Side-chain replacements in a minibinder against SdhE

The starting design is a helical minibinder of 90 residues that lays its second and third helices against the FAD assembly factor SdhE from Hyphomicrobiales. All structures and binding effects described here are computed rather than measured.

Target sequence: MPESILSASSLDTRRRRIAYRAWHRGIREMDLILGQYVDTHIISLGDGELDALEYIMSFEDRDLLTWFTGEVKTPDDVDTPIFKAILKHRETMDFV

Starting design: QSPLLRLLASNYRAVVREARRRGEYRSLDELVEDVAIEFFFEVLERNLPAVREEARRRGKPFSLGGFFEAYREPLQELKERLRRELEAEQ

Computed backbone of the complex, before any changes:
Amino acid sequence: MPESILSASSLDTRRRRIAYRAWHRGIREMDLILGQYVDTHIISLGDGELDALEYIMSFEDRDLLTWFTGEVKTPDDVDTPIFKAILKHRETMDFV
Amino acid sequence: QSPLLRLLASNYRAVVREARRRGEYRSLDELVEDVAIEFFFEVLERNLPAVREEARRRGKPFSLGGFFEAYREPLQELKERLRRELEAEQ
């Protein structure tokens, strides 16, 4: 079992807010994309990665979804290593 | 929903106490959400063995999303009660 949010003895306030908001979006698919990534990785992210994740999460779900699906080209300032990691995580979870 | 809902209810006084400590720094809505989130995770973490056993018994791996769905109403109820308690102190 990967180190998940349940394996941590405690999460700091910043990570708790991120995890809650990742799972409390306005669109179900965005819950799954962000929430499943966060469930797996939140305890291992460093401060710079948390900064980038919070930035990505500041966009509206409608915009985020068009970028994650590839419907619209992801802006350069959003298309960061963590955005790519989230996208890769989503692809590994979509088995038929 | 019953075991974790009972745990949330039994810790209500701690949630109210925390909200009062933080009240001078935030809008009511932000305060209610932040304290409820923090309390939610503290209750979850204090009860990890029971949460893991429930997941095992159901044959499903735990996910935070599934956890929020199962306890959506009690969490919303906690937030509403916290809001009322804080407003009543005005």
């Amino acid at each position: 079992m990967p180190e998940s949010i349940l394996s941590a003895s405690s999460l700091d306030t910043r990570r708790r807010r991120i995890a809650y908001r990742a799972w409390h979006r306005g669109i179900r698919e965005m819950d799954l994309i962000l929430g499943q990534y966060v469930d797996t990785h939140i305890i291992s992210l460093g401060d710079g990665e948390l900064d980038a994740l919070e930035y990505i999460m500041s966009f509206e779900d409608r915009d985020l979804l068009t970028w994650f699906t590839g419907e619209v080209k992801t802006p350069d300032d959003v298309d960061t290593p963590i955005f790519k990691a989230i996208l890769k995580h989503r692809e590994t979870m979509d088995f038929v | 929903q019953s075991p974790l809902l009972r745990l949330l209810a039994s810790n209500y006084r701690a949630v109210v106490r925390e909200a009062r400590r933080r009240g001078e720094y935030r809008s009511l809505d932000e305060l209610v959400e932040d304290v409820a989130i923090e309390f939610f995770f503290e209750v979850l973490e204090r009860n990890l063995p029971a949460v893991r056993e429930e997941a095992r018994r159901r044959g499903k791996p735990f996910s935070l999303g599934g956890f929020f769905e199962a306890y959506r109403e009690p969490l919303q109820e906690l937030k509403e009660r916290l809001r009322r308690e804080l407003e009543a102190e005005q």

Along binder helix 2, Glu33, Asp34 and Glu45 pair with the target's Arg21, Arg17 and Arg16, respectively, while Ile37 and Phe41 provide a nonpolar center. From helix 3, Leu64 and Phe68 settle around the target's Trp23.

Trial 1 is E45V+G65I. The binder's Glu45 touches target Ser9 besides pairing with Arg16, and Gly65, in helix 3, grazes target Trp23 and Asp39. Relative to the starting design, the pair makes a poorer predicted binder. No reliable pose emerges, and either a lost salt bridge or crowding at position 65 could be responsible.

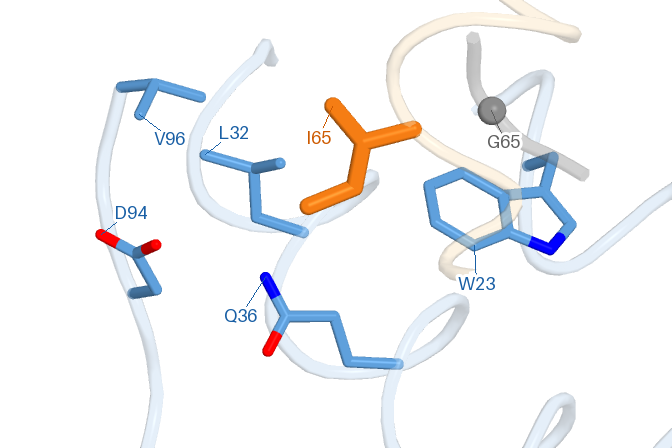
G65I, with the old residue in gray, the new side chain in orange and target Trp23, Leu32, Gln36, Asp94 and Val96 in blue. These views use one predicted model apiece and draw its polar contacts as dashes; the text follows the consensus of the predictions, so the two can differ.

Trial 2, G65V+L75M, changes the same glycine along with Leu75, a helix 3 residue without a steady target partner. In terms of predicted binding, the variant is inferior to the incumbent, still the starting design. It cannot be placed with confidence. A branched side chain at 65 is again a suspect, though it is not tested alone.

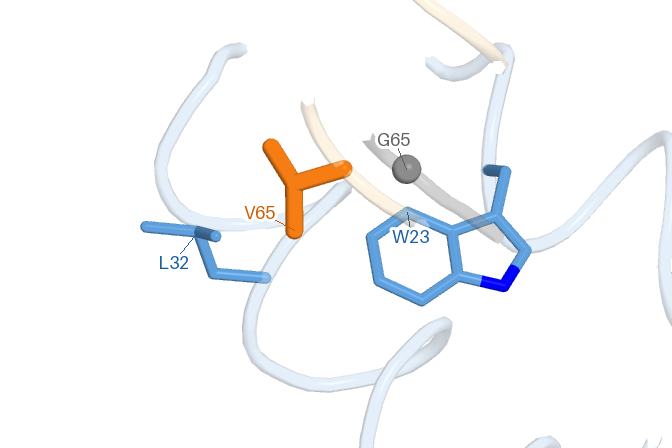
G65V beside target Trp23 and Leu32.

Trial 3 is I37A+F41D, in helix 2, where both original residues lean on target Arg16 and Ile37 also meets Tyr20. Our calculations indicate that this strongly disfavors complex formation, and they give no dependable pose. Shrinking one side chain and charging the other probably strips away much of the nonpolar center.

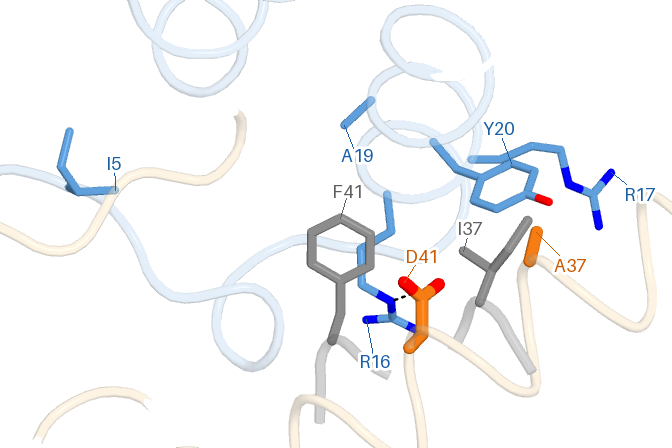
I37A+F41D with target Ile5, Arg16, Arg17, Ala19 and Tyr20.

Trial 4, F41H, changes only the ring resting on target Arg16. Under this replacement, predicted affinity goes down, and the pose is uncertain. Histidine is aromatic but smaller and more polar, so it may cover the arginine's aliphatic stem less well.

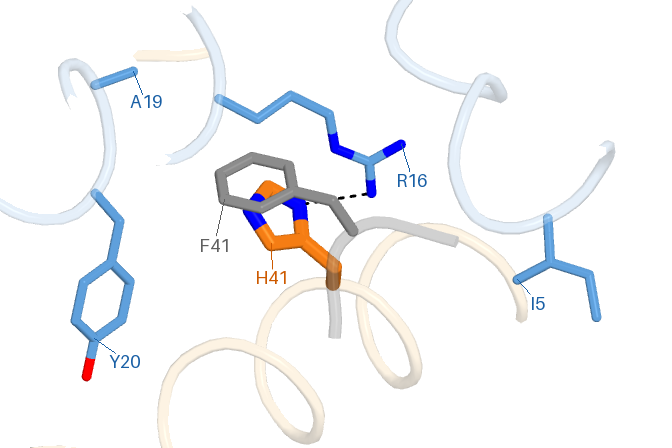
F41H with target Ile5, Arg16, Ala19 and Tyr20.

Trial 5, D34L, removes the helix 2 carboxylate paired with target Arg17. According to the prediction, the variant binds better than the incumbent, and it takes over. Leu34 has no steady contact; elsewhere, binder Phe68 gains target Ala19 and binder Leu64 leaves Trp23. These contacts do not readily explain the gain, but the salt bridge appears dispensable.

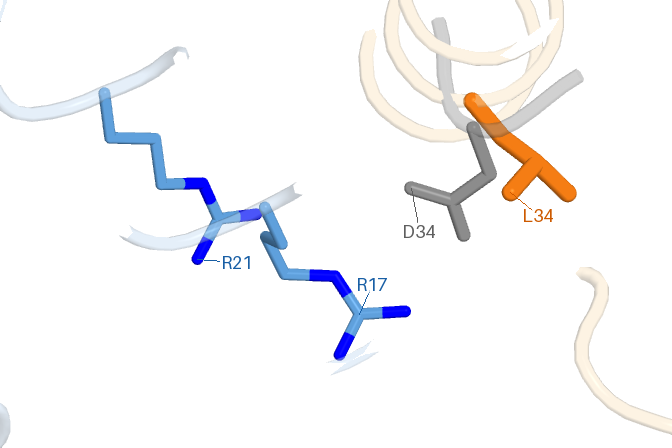
D34L near target Arg17 and Arg21.

Trial 6 adds E45I to the D34L design, replacing the glutamate that meets target Ser9 and Arg16. This variant is predicted to be a weaker binder than the incumbent. Ile45 lies against target Ala8 and Ser9, but the salt bridge goes, as does a hydrogen bond from binder Ser63 to target Asp39. In this background, the new packing apparently falls short of repaying those losses.

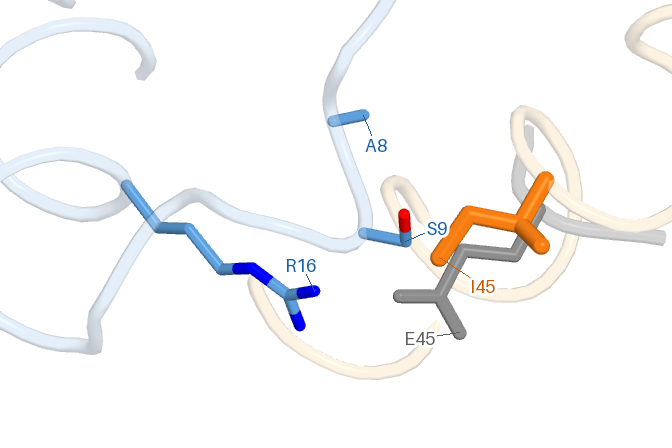
E45I with target Ala8, Ser9 and Arg16.

Trial 7 is I37D+R72K. Binder Ile37 now rests on target Arg16, Arg17 and Tyr20, while Arg72 in helix 3 sits near the like charge of target Arg28. Relative to the incumbent, the pair makes a far poorer binder in the calculation, with no trustworthy pose. Since R72K conserves charge, the likelier cause is a carboxylate where nonpolar packing used to be, although the two are not separated.

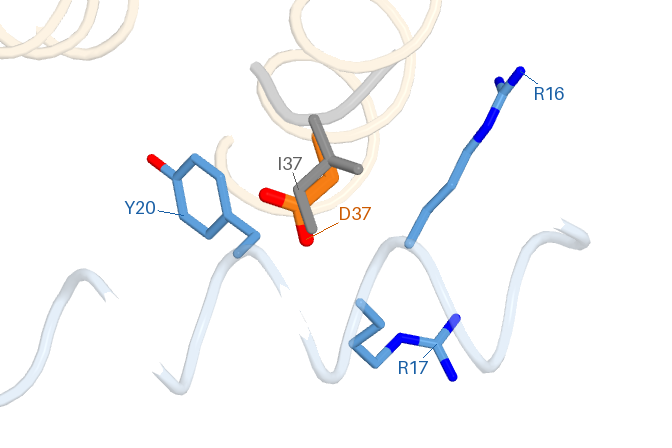
I37D, laid onto the earlier design's pose, with target Arg16, Arg17 and Tyr20.

Trial 8 is R52E+L64F. Arg52 in helix 2 only brushes target Leu6; Leu64 touches target Ile5 and hydrogen-bonds through its backbone to Asp39. For binding the target, the variant is computed to be superior to the incumbent, and both replacements are kept. The pose shifts. Glu52 meets target Met1 and Ile5, while Phe64 keeps the backbone bond and nestles among target Ala8, Leu11, Ala19 and Asp39. Binder Ala36, Leu44 and Phe62 gain contacts, though Glu38 loses its salt bridge to target Arg16. The larger ring plausibly fills a nonpolar hollow, but the credit belongs to the pair.

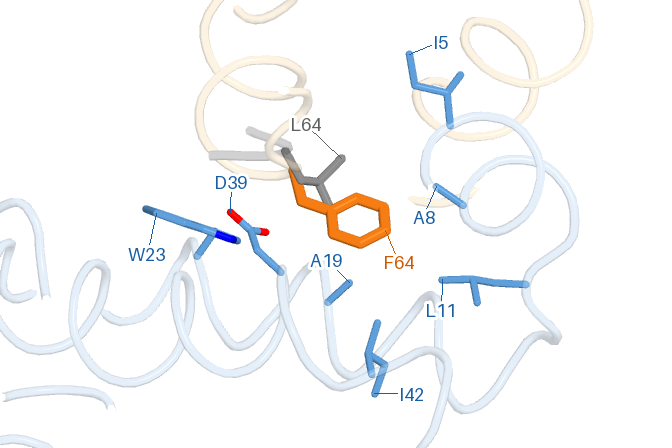
L64F among target Ile5, Ala8, Leu11, Ala19, Trp23, Asp39 and Ile42.

Trial 9 tries E45I in this shifted pose, where Glu45 only skims target Ser9 and Arg16. The calculations indicate that it disfavors complex formation. Ile45 contacts Ser9, and binder Glu24 and Leu34 reach target Arg17, but the contacts just gained by Ala36, Leu44 and Phe62 disappear. The cost may lie in how the whole binder sits.

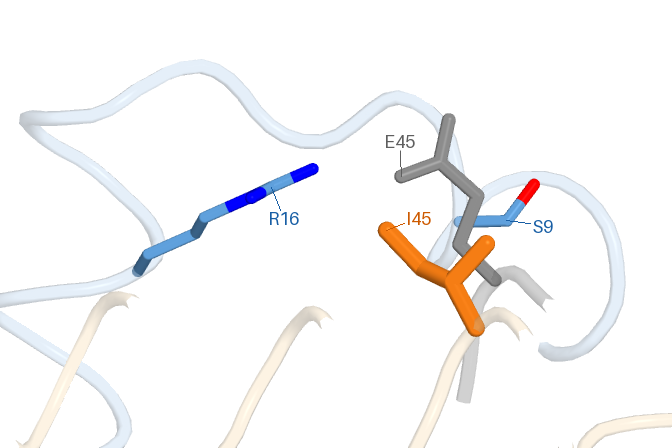
E45I beside target Ser9 and Arg16.

Trial 10, F41M, puts a flexible chain in place of the ring on target Arg16. Modelled affinity drops sharply, and no clear pose remains. Methionine is nonpolar too, so this result and the histidine one together suggest a need for a broad, flat, nonpolar face.

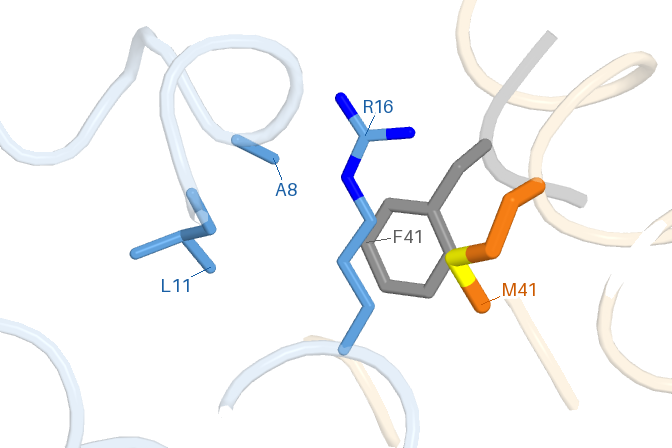
F41M with target Ala8, Leu11 and Arg16.

Trial 11, F40I, changes the neighboring helix 2 ring, which lies against target Tyr20. According to the prediction, this variant binds better than the incumbent, and the replacement is carried forward. Ile40 makes no lasting contact, and binder Ala36 also leaves Tyr20. However, binder Arg22 now hydrogen-bonds to target Thr13, and target Arg17 gains a salt bridge from Glu24 and packing from Leu34. The benefit looks indirect, perhaps because less bulk lets the binder settle differently.

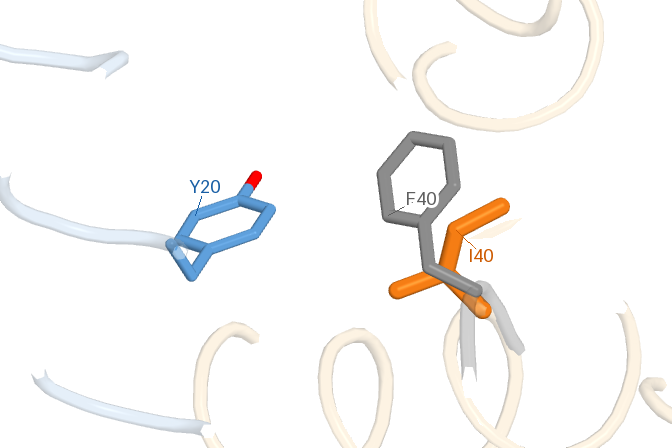
F40I near target Tyr20.

Trial 12 is E45G+F68A. In the incumbent, Glu45 again pairs with target Arg16, and Phe68 spans target Ala19, Tyr20, Trp23 and His24. The variant is predicted to be a far weaker binder. The pose moves, leaving Gly45 with only a glancing contact to target Ala8, and Ala68 with one to His24. Binder Phe64 reaches Trp23, but the recent links to target Thr13 and Arg17 break. Losing the ring probably matters greatly, though glycine could also loosen helix 2.

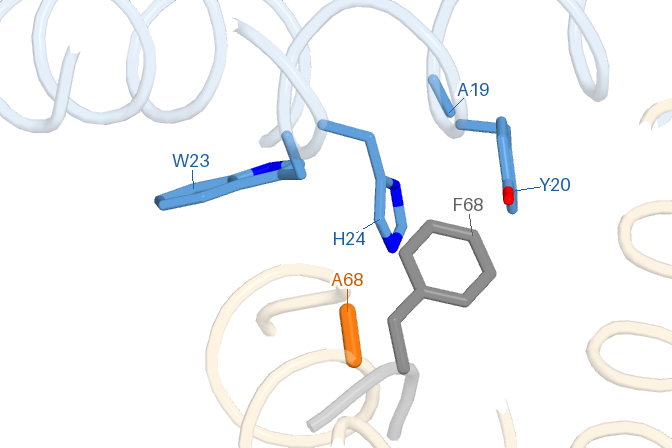
F68A with target Ala19, Tyr20, Trp23 and His24.

Trial 13, E45R, reverses the charge paired with target Arg16. Relative to the incumbent, it makes a roughly equivalent predicted binder and is not kept. Arg45 merely brushes target Ser9, which suggests that the salt bridge contributes little in this background.

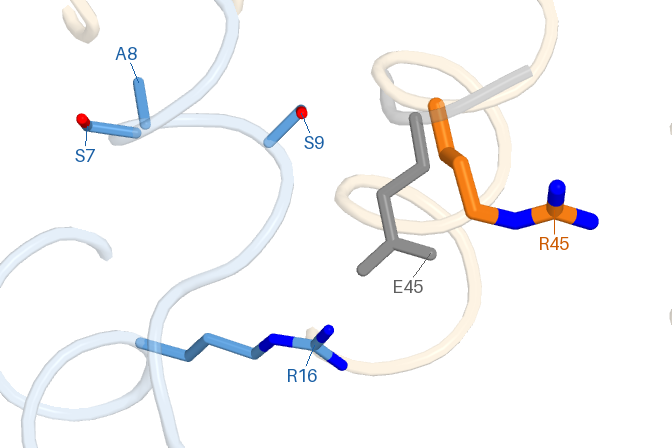
E45R with target Ser7, Ala8, Ser9 and Arg16.

Trial 14, G65F, changes only the glycine that grazes target Trp23 and Asp39. In terms of modelled binding, the result is far inferior to the incumbent. Phe65 does lie against Trp23, but binder Arg22, Glu24 and Leu34 lose their hold on target Thr13 and Arg17. Bulk here probably props the binder away from its seat, which would also fit the isoleucine and valine variants.

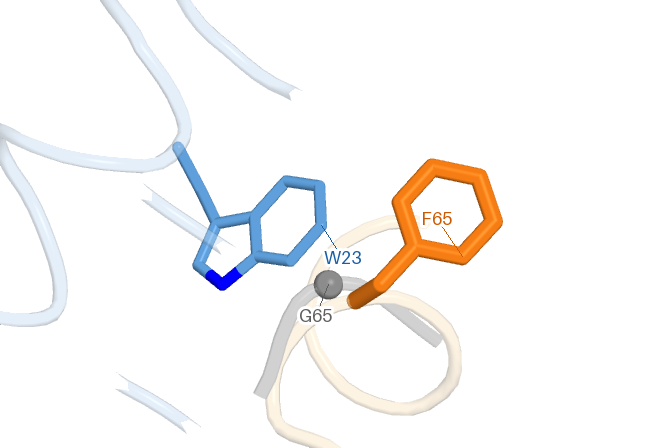
G65F beside target Trp23.

Trial 15 is E33A+F64D. Glu33 lies along target Tyr20 and forms a salt bridge with Arg21; Phe64 contacts target Leu11, Ala19 and Asp39. Our calculations indicate that the pair strongly disfavors complex formation, leaving no credible pose. An aspartate in a nonpolar hollow beside Asp39 should be costly, but the missing Glu33 contacts may contribute too.

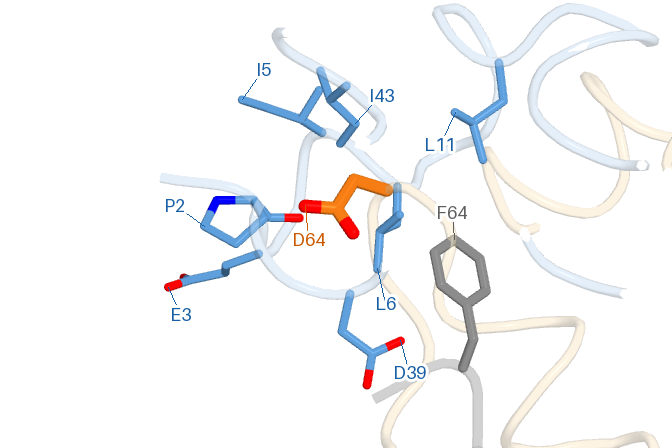
F64D, laid onto the earlier design's pose, with target Pro2, Glu3, Ile5, Leu6, Leu11, Asp39 and Ile43.

Trial 16, F62R+F64I, replaces the same Phe64 together with Phe62, a binder loop residue resting on target Leu6. Under these replacements, expected affinity goes down. Arg62 forms a backbone-to-backbone hydrogen bond with target Ile5, while Ile64 touches target Ala8 and Asp39 but misses Leu11 and Ala19. The links from binder Arg22 to target Thr13 and from binder Glu38 to target Arg16 also go. Reduced aromatic packing is a reasonable explanation, at either position or both.

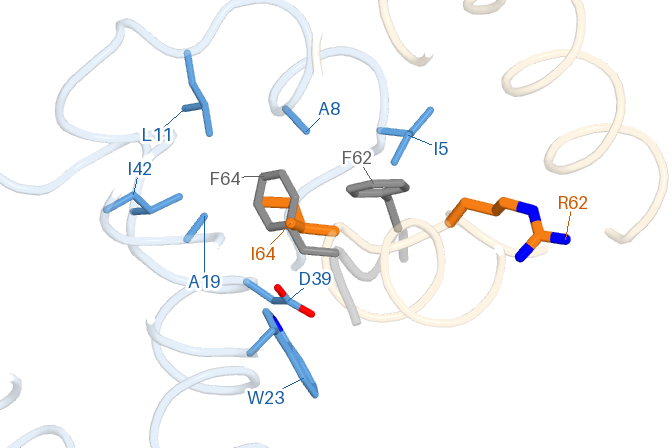
F62R+F64I with target Ile5, Ala8, Leu11, Ala19, Trp23, Asp39 and Ile42.

Trial 17 applies E45I with Ile40 in place, removing the glutamate paired with target Arg16. This variant is predicted to be a stronger binder than the incumbent and replaces it. Ile45 sits against target Ala8 with no contacts lost elsewhere, although binder Arg22 comes close to the like charge of target Arg17. Only F40I distinguishes this variant from that of trial 9, so it presumably lets the binder accommodate isoleucine without giving up other packing.

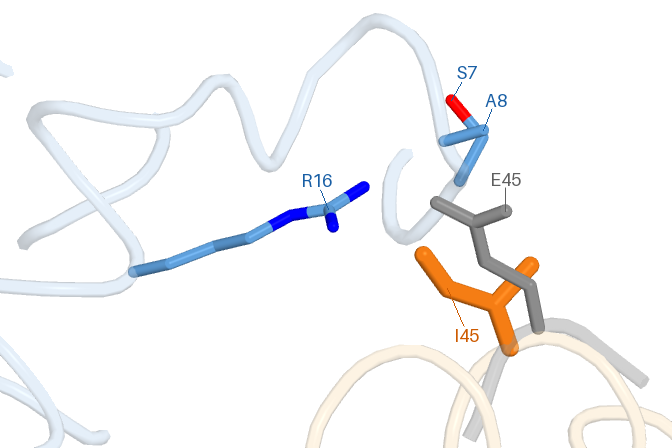
E45I with target Ser7, Ala8 and Arg16.

The best design overall carries D34L+F40I+E45I+R52E+L64F. It is predicted to bind far better than the start, with a confidently modelled interface.

Final design: QSPLLRLLASNYRAVVREARRRGEYRSLDELVELVAIEFIFEVLIRNLPAVEEEARRRGKPFSFGGFFEAYREPLQELKERLRRELEAEQ

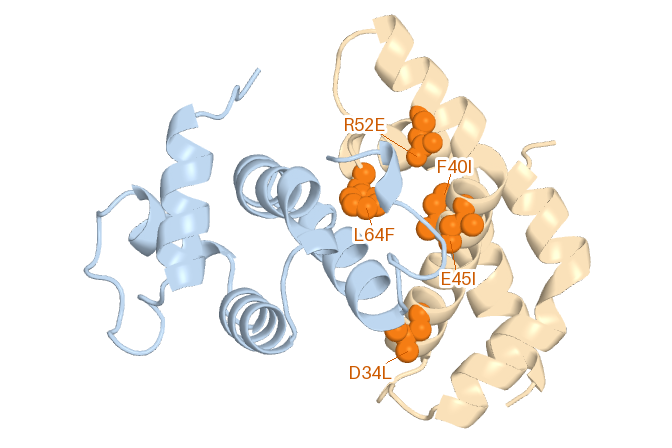
The whole final complex, with the target in pale blue, the binder in pale orange and the side chains that differ from the start as orange spheres.

The predictions favor a binder with a well-fitted nonpolar center: Ile37 against target Arg16, Arg17 and Tyr20, Phe41 over target Leu11 and Arg16, Phe64 among target Leu11, Ala19, Asp39 and Ile42, and Phe68 across target Ala19, Tyr20, Trp23 and His24. The case for phenylalanine is most direct at 41, since the other three positions change only in pairs. Around this center, binder Glu24, Glu33 and Glu38 meet the target's arginines, while Ser63 and the backbone of Phe64 hydrogen-bond to target Asp39, though none of these links is tested alone.

Not every target arginine needs the nearest acid retained. The predictions prefer leucine to aspartate at binder position 34, and isoleucine to glutamate at 45, the latter only once position 40 is also isoleucine. They favor keeping glycine at 65, and they argue against putting charge into the nonpolar center or trimming its aromatic rings.